Side-chain swaps in a nanobody directed at KhpA

The target is the bacterial RNA-binding protein KhpA: MRQLLHGIISALVDYPDNVEVTQVDGETTCILEIRVAPEDIGKVIGRQGRNIASLRTLLHAIGAKERKHILLEVLEDPSMSVRRNHS

The starting nanobody, numbered sequentially like the target, is: QVQLVESGGALVQPGGSLRLSCAASGRISSDAVMRWYRQAPGKEREWVAYIFLGDGKTLYEDSVKGRFTISRDDARNTVYLQMNSLKPEDTAVYYCAALIPEGPNEEKYWGQGTQVTVSS

Co-folded model of the target and the binder:
Amino acid sequence: MRQLLHGIISALVDYPDNVEVTQVDGETTCILEIRVAPEDIGKVIGRQGRNIASLRTLLHAIGAKERKHILLEVLEDPSMSVRRNHS
Amino acid sequence: QVQLVESGGALVQPGGSLRLSCAASGRISSDAVMRWYRQAPGKEREWVAYIFLGDGKTLYEDSVKGRFTISRDDARNTVYLQMNSLKPEDTAVYYCAALIPEGPNEEKYWGQGTQVTVSS
């Protein structure tokens, strides 16, 4: 799931080398934290949020198959990441 | 729509304890993730603790692990942060946050913050 999302985001952005996807696991819930270059945030979100909403829909469906709730979060500040400097 | 209100911030001496509360108004789904962040003067806001409401799993930032405990009271729609063995470096504004699934969207909510000062 993390690698799939990383591939999709990398295809959407201008600076794919700056794409990071971190997975934070609960037992039944999973957060996928997305970081991109600041210039690329709009490309991930898309016009009127269309891109991020489509990604959420897809990941929610994949998670439901595995009985997991997938939460998708675009991080604006790297210091807010759970895995900063520890993963 | 959810509103989060933090309380319990105070001035305490090193080694002391405090319990912060985050009261939520509005509906919080059972698969939400409740979180505490803090921002010290001149620093960026940083994560402190997560609790996954669906299963009760908790995660802690390394510098607070063993000293802080995040917990919940579903009947009161409230999340707590018990802070023990407080140090001057714990001085910060503490923010409650929620990541809540709402149909096709995940909505992120922030409280206004509560000041914790650890000083002799």

All structures, and all judgements of whether a swap strengthens, weakens or preserves binding, are computed rather than measured.

If V33T and F52L are made in the starting nanobody, binding is predicted to be poorer. Val33 in CDR1 and Phe52 in CDR2 both rest on target Ile31, and the phenyl ring also covers target Val24, Asp25, Gly26 and Thr29. The variant cannot be placed reliably, so reduced hydrophobic cover is only a possible explanation. The starting design remains the parent sequence.

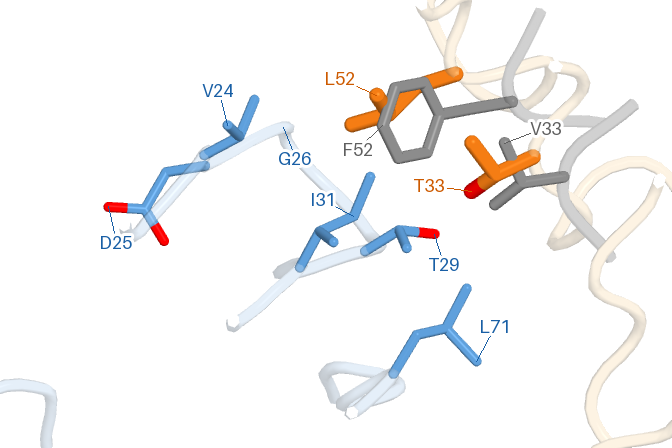
V33T and F52L near target Val24, Thr29 and Ile31, with old side chains in gray, new ones in orange and target residues in blue. These views use one predicted model apiece and draw its polar contacts as dashes; only those that persist from model to model count as bonds in the text.

The next round pairs D55N with E106A, and the expected outcome is a looser binder. In the parent sequence, Asp55 in CDR2 hydrogen-bonds to the backbone of target Glu27 and Thr28. Glu106 in CDR3 forms a salt bridge with target Arg56, hydrogen-bonds to His60 and lies against Leu71. Alanine could supply little of this, although no dependable model shows what is lost. Neither swap is kept.

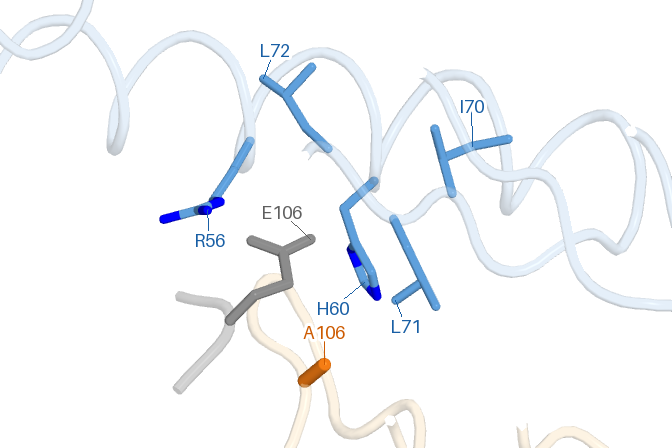
E106A beside target Arg56, His60, Leu71 and Leu72.

According to the prediction, the variant with D55Y and P101F binds far worse than the parent sequence. Aromatic rings replace Asp55, at the target's Glu27 loop, and Pro101 of CDR3, which sits on target Leu71. Either site may lack room for the bulk, but the variant's position is too uncertain to tell, and the pair is dropped.

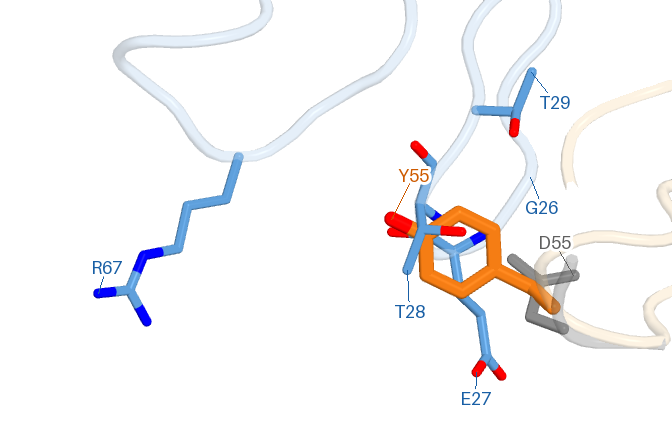
D55Y laid onto the earlier design's pose, near target Glu27, Thr28 and Arg67.

If G54H and L59I are made in CDR2, predicted binding improves. Gly54 only grazes target Thr28, whereas His54 reaches target His69, lying against it and forming a hydrogen bond. Residue 59 stays marginal, and binder Asp31 and Lys57 lose their hydrogen bonds to target His69 and Asp25. The histidine's reach plausibly outweighs these losses, though neither swap is tested alone. Both enter the parent sequence.

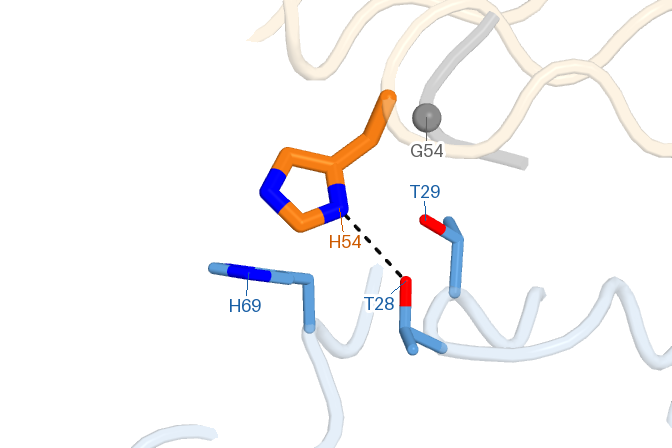
G54H with target Thr28, Thr29 and His69.

Combining F52L with P104N gives a binder modelled as looser than this new parent sequence. Leu52 retains target Thr29 and Ile31 but gives up the stretch from Val24 to Gly26, while residue 104 in CDR3 merely brushes target Arg56 before and after. Leucine thus appears too small to span the surface that phenylalanine covers, in keeping with the first round. The swaps are discarded.

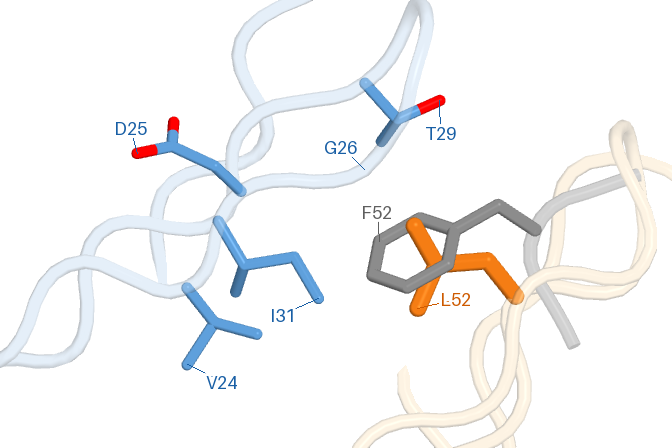
F52L against target Val24, Asp25, Gly26, Thr29 and Ile31.

The prediction for V33A with D55L is much weaker binding, and the parent sequence stands. Alanine shortens the side chain that meets target Ile31, and leucine cannot reproduce the hydrogen bonds from the aspartate to target Glu27 and Thr28. Either loss could matter, but there is no trustworthy pose in which to check.

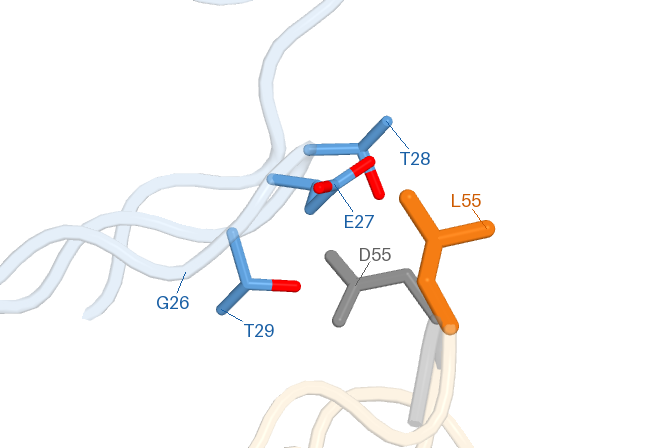
D55L superimposed on the earlier design's pose, beside target Gly26 to Thr29.

If D55N and L99Y are introduced together, binding is expected to be far poorer. Leu99 in CDR3 fits among target Ile31, Leu71 and Glu73, where tyrosine may be awkward, and asparagine alters the hydrogen-bonding group offered to the target's Glu27 loop. The variant has no well-defined placement, so its contacts cannot explain the decline. It is set aside.

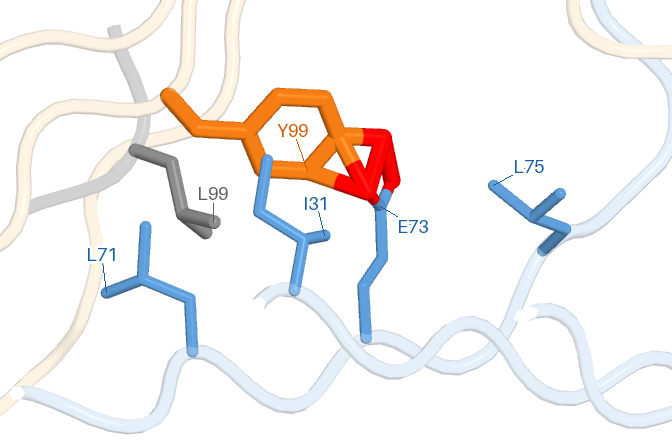
L99Y among target Ile31, Leu71 and Glu73.

The round with D31H and E106M yields a binder computed to be tighter, and both swaps are carried forward. In CDR1, Asp31 hardly reaches the target, but His31 lies against target Thr28 and His69, hydrogen-bonds to Thr28 and bonds through its backbone to Thr29. Met106 exchanges the glutamate's polar links to target Arg56 and His60 for packing along Leu71, Leu72 and Glu73. Nearby, binder His54 now bonds to target Glu27, and binder Asp55 loses its bonds to target Thr28. The Arg56 salt bridge is therefore dispensable here. Taken with the alanine variant, this suggests that position 106 benefits from length, although His31 may account for the gain.

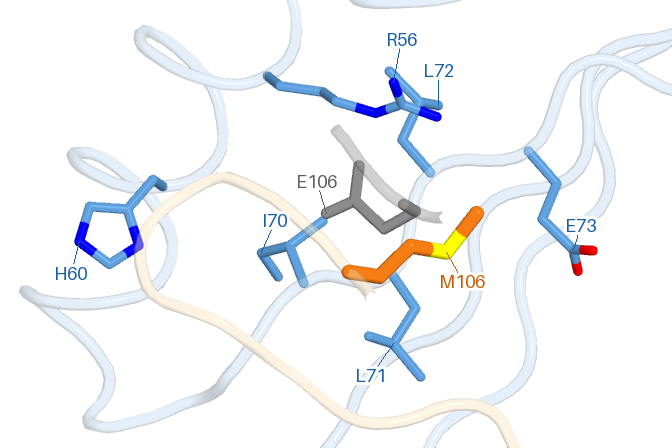
E106M with target Arg56, His60 and Leu71 to Glu73.

According to the prediction, K57Y with G103Q binds far worse than the parent sequence, which is retained. Tyr57 in CDR2 leans on target Gly26 and Glu27 but lacks the lysine's hydrogen bond to the Asp25 backbone. In CDR3, Gln103 loses the backbone bond that glycine makes to target His60. Binder His31 also releases target Thr28 and Thr29, so the added packing seems poor compensation for the lost hydrogen bonds.

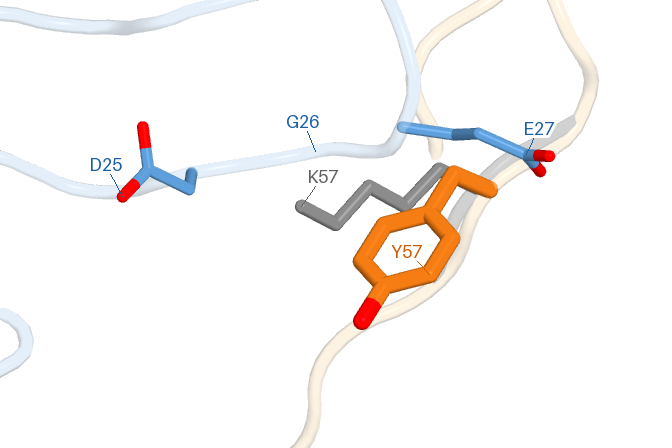
K57Y near target Asp25, Gly26 and Glu27, with the old binder laid onto the new pose.

If F52H and H54T are made, modelled binding falls sharply. Histidine puts a smaller, more polar ring on the target patch between Val24 and Ile31, and threonine may be too short to replace the bond from His54 to target Glu27. These inferences rest on the old contacts, because the new arrangement is uncertain. Neither swap is adopted.

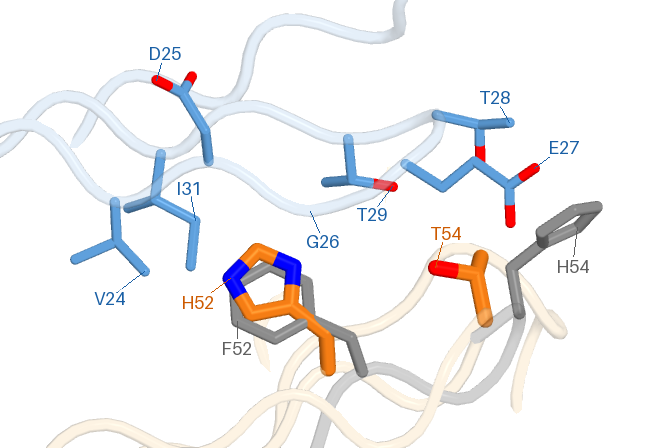
F52H and H54T beside target Val24 to Thr29 and Ile31.

For Y50W with N105S, the predicted outcome is a far tighter binder, which becomes the parent sequence. Tyr50 in CDR2 touches target Ile31 and Val82 and hydrogen-bonds to Glu33. Trp50 forgoes that bond but extends to target Val24, while binder Ile59 settles against target Val82. Residue 105 in CDR3 remains peripheral. The larger ring probably fills this hydrophobic patch more completely, though a contribution from serine cannot be excluded.

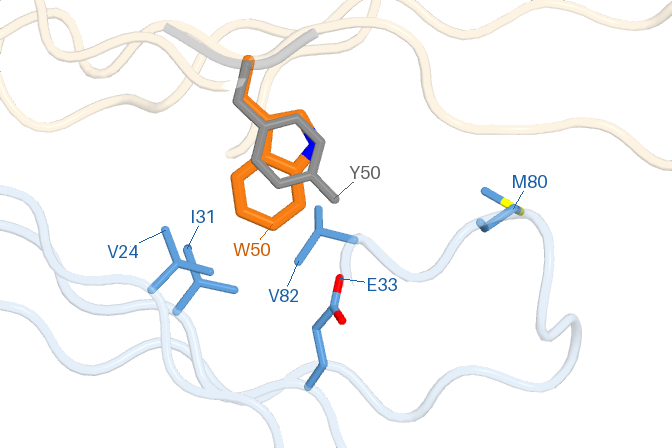
Y50W among target Val24, Ile31, Glu33 and Val82.

The calculation places the variant with L99M and P104E well below the parent sequence in binding, and it is not kept. By this stage Leu99 rests on target Glu73, and Pro104 on target Arg56 and His60. Glutamate might seem a natural partner for that arginine, but removing proline could also loosen CDR3. Without a reliable pose, the cause remains open.

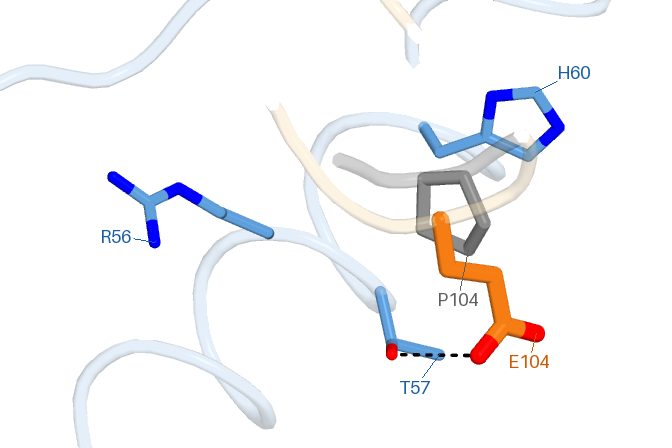
P104E near target Arg56, Thr57 and His60.

If D55P and L99T are made, binding is expected to weaken. Pro55 still touches target Glu27 but no longer hydrogen-bonds to its backbone, and the shorter Thr99 scarcely reaches target Leu71 and Glu73. Added contact between binder Met106 and target Leu72 apparently does not offset these losses, and the parent sequence is unchanged.

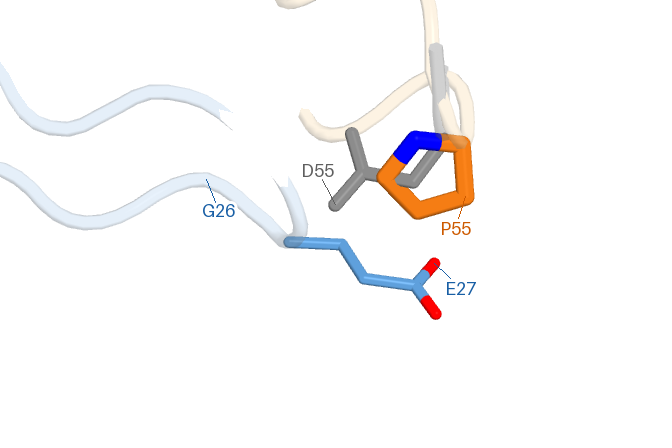
D55P beside target Gly26 and Glu27.

Pairing H31T with H54K gives a binder predicted to be looser, so both histidines stay. They normally lie against target Thr28 and supply hydrogen bonds from Glu27 to Thr29, whereas Thr31 and Lys54 only skim this region. New contacts appear elsewhere, including a bond from binder Glu44 to target Ser79, but the hold around Thr28 seems to matter more.

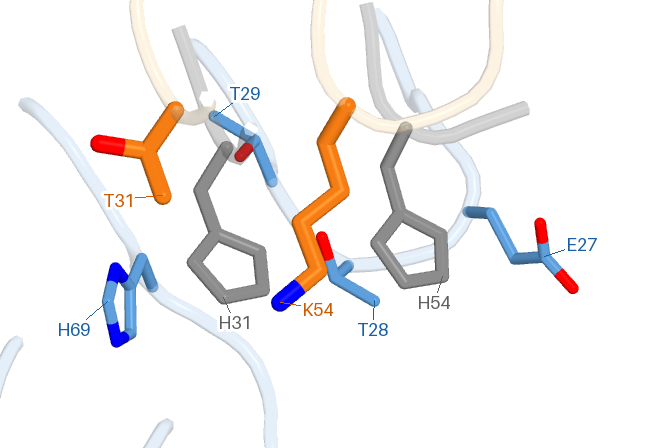
H31T and H54K with target Glu27, Thr28, Thr29 and His69.

According to the prediction, D55S with S105T binds about as well as the parent sequence, which stays in place. Ser55 keeps contact with target Glu27 and bonds to the backbone of Gly26 instead, while Thr105 remains at the margin. Relief of the repulsion between binder Asp55 and target Glu27 may balance the loss of binder His54's bond to that glutamate. A negative charge at position 55 thus appears unnecessary.

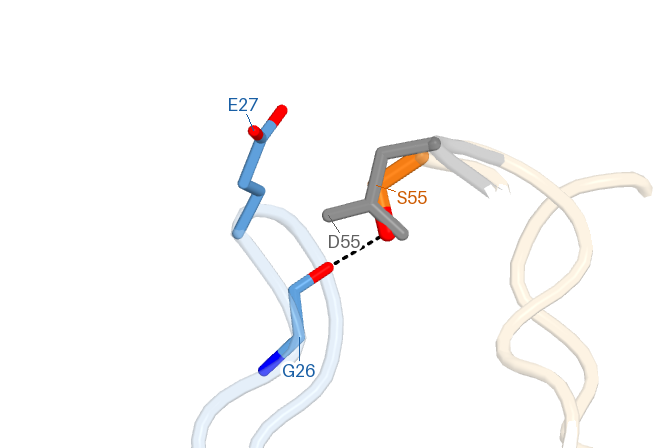
D55S next to target Gly26 and Glu27.

If F52V and H54Y are made, computed binding is much poorer, and the pair is rejected. Valine is unlikely to match the reach of Phe52 across target Val24 to Gly26, Thr29 and Ile31, and tyrosine may not fit where His54 meets target Glu27 and Thr28. The variant yields no credible pose to distinguish these possibilities.

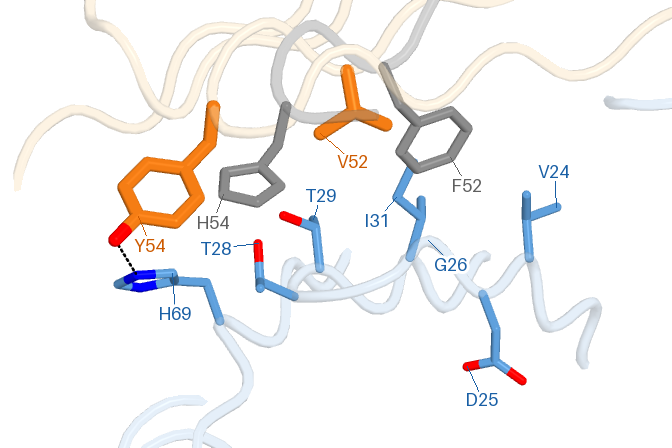
F52V and H54Y near target Val24, Thr28, Ile31 and His69.

The round with R35S and G103R produces a binder expected to be far looser. The salt bridge from Arg35 in CDR1 to target Glu73 disappears, as does the backbone bond from Gly103 to target His60, and neither replacement finds a lasting partner. The nanobody shifts, with framework Tyr37 now bonding to target Glu73 and framework Arg45 losing its bond to target Ser79. One or both original residues may help set the orientation, and both are retained.

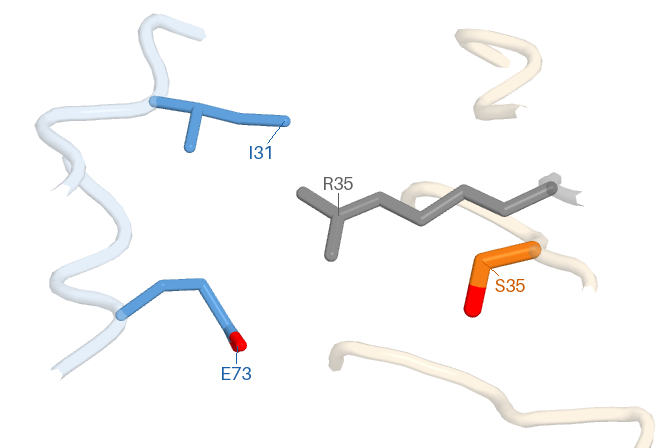
R35S with target Ile31 and Glu73.

The prediction for W50Y with H54S is far worse binding than the parent sequence. Tyr50 hydrogen-bonds to target Glu33 and the Met80 backbone but loses Val24, while Ser54 bonds to target Thr28 in place of Glu27. This mirrors the earlier tryptophan result and suggests that hydrophobic cover is worth more here than extra hydrogen bonds, although serine may share responsibility. The swaps are dropped.

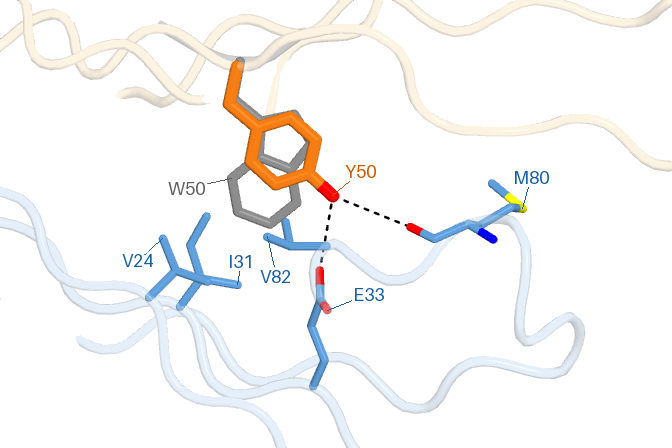
W50Y among target Val24, Ile31, Glu33, Met80 and Val82.

If L99Y and G103N are made, binding is predicted to be far poorer, and neither is kept. Tyr99 preserves contact with target Glu73, but Asn103 loses the glycine's bond to target His60. Framework Trp47 also loses its backbone pairing with target Ser79, and binder Met106 leaves target Glu73. Glycine may permit a loop shape that other residues disfavor, though the tyrosine could also disturb its neighbors.

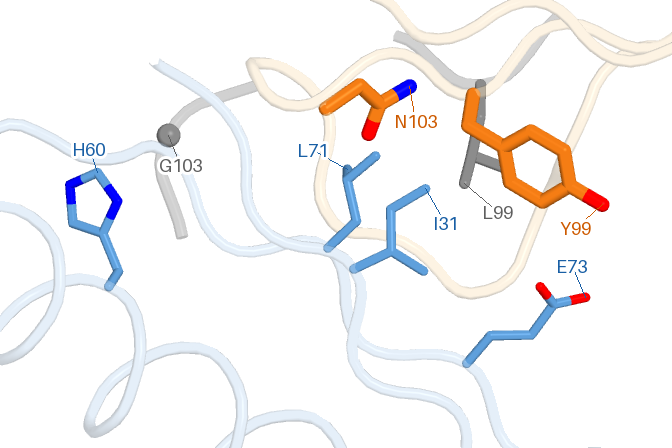
L99Y and G103N with target Ile31, His60, Leu71 and Glu73.

The best design overall, predicted to bind far better than the start and modelled with a confident interface, carries D31H, Y50W, G54H, L59I, N105S and E106M: QVQLVESGGALVQPGGSLRLSCAASGRISSHAVMRWYRQAPGKEREWVAWIFLHDGKTIYEDSVKGRFTISRDDARNTVYLQMNSLKPEDTAVYYCAALIPEGPSMEKYWGQGTQVTVSS

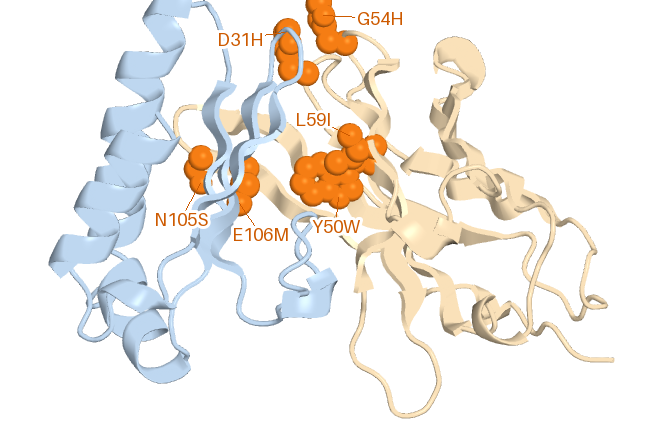
The final complex, with the target in pale blue, the binder in pale orange and side chains that differ from the start as orange spheres.

Because the swaps come in pairs, the preferences of KhpA at single positions are inferences. The predictions favor large hydrophobic rings over target Val24 and Ile31, supplied by binder Trp50 and Phe52 with Val33 alongside. At the target loop around Glu27 and Thr28, they favor histidines at binder positions 31 and 54. A small side chain able to bond to the target backbone, aspartate or serine, suits position 55, while binder Lys57 holds the backbone of target Asp25.

Along the target strand from His69 to Glu73, the favored design packs with Leu99, Pro101 and Met106, and pairs Arg35 and Lys108 with the charge of target Glu73. Binder Gly103 and Pro104 meet the target helix at His60, and framework Tyr37, Trp47 and Trp110, which are never varied, gather around target Met80. The predictions disfavor variants with a smaller side chain at binder position 33, 50 or 52, with asparagine, proline or a bulky residue at 55, or with alanine at 106. They likewise favor leaving both histidines, Arg35, Lys57, Leu99, Gly103 and the CDR3 prolines in place.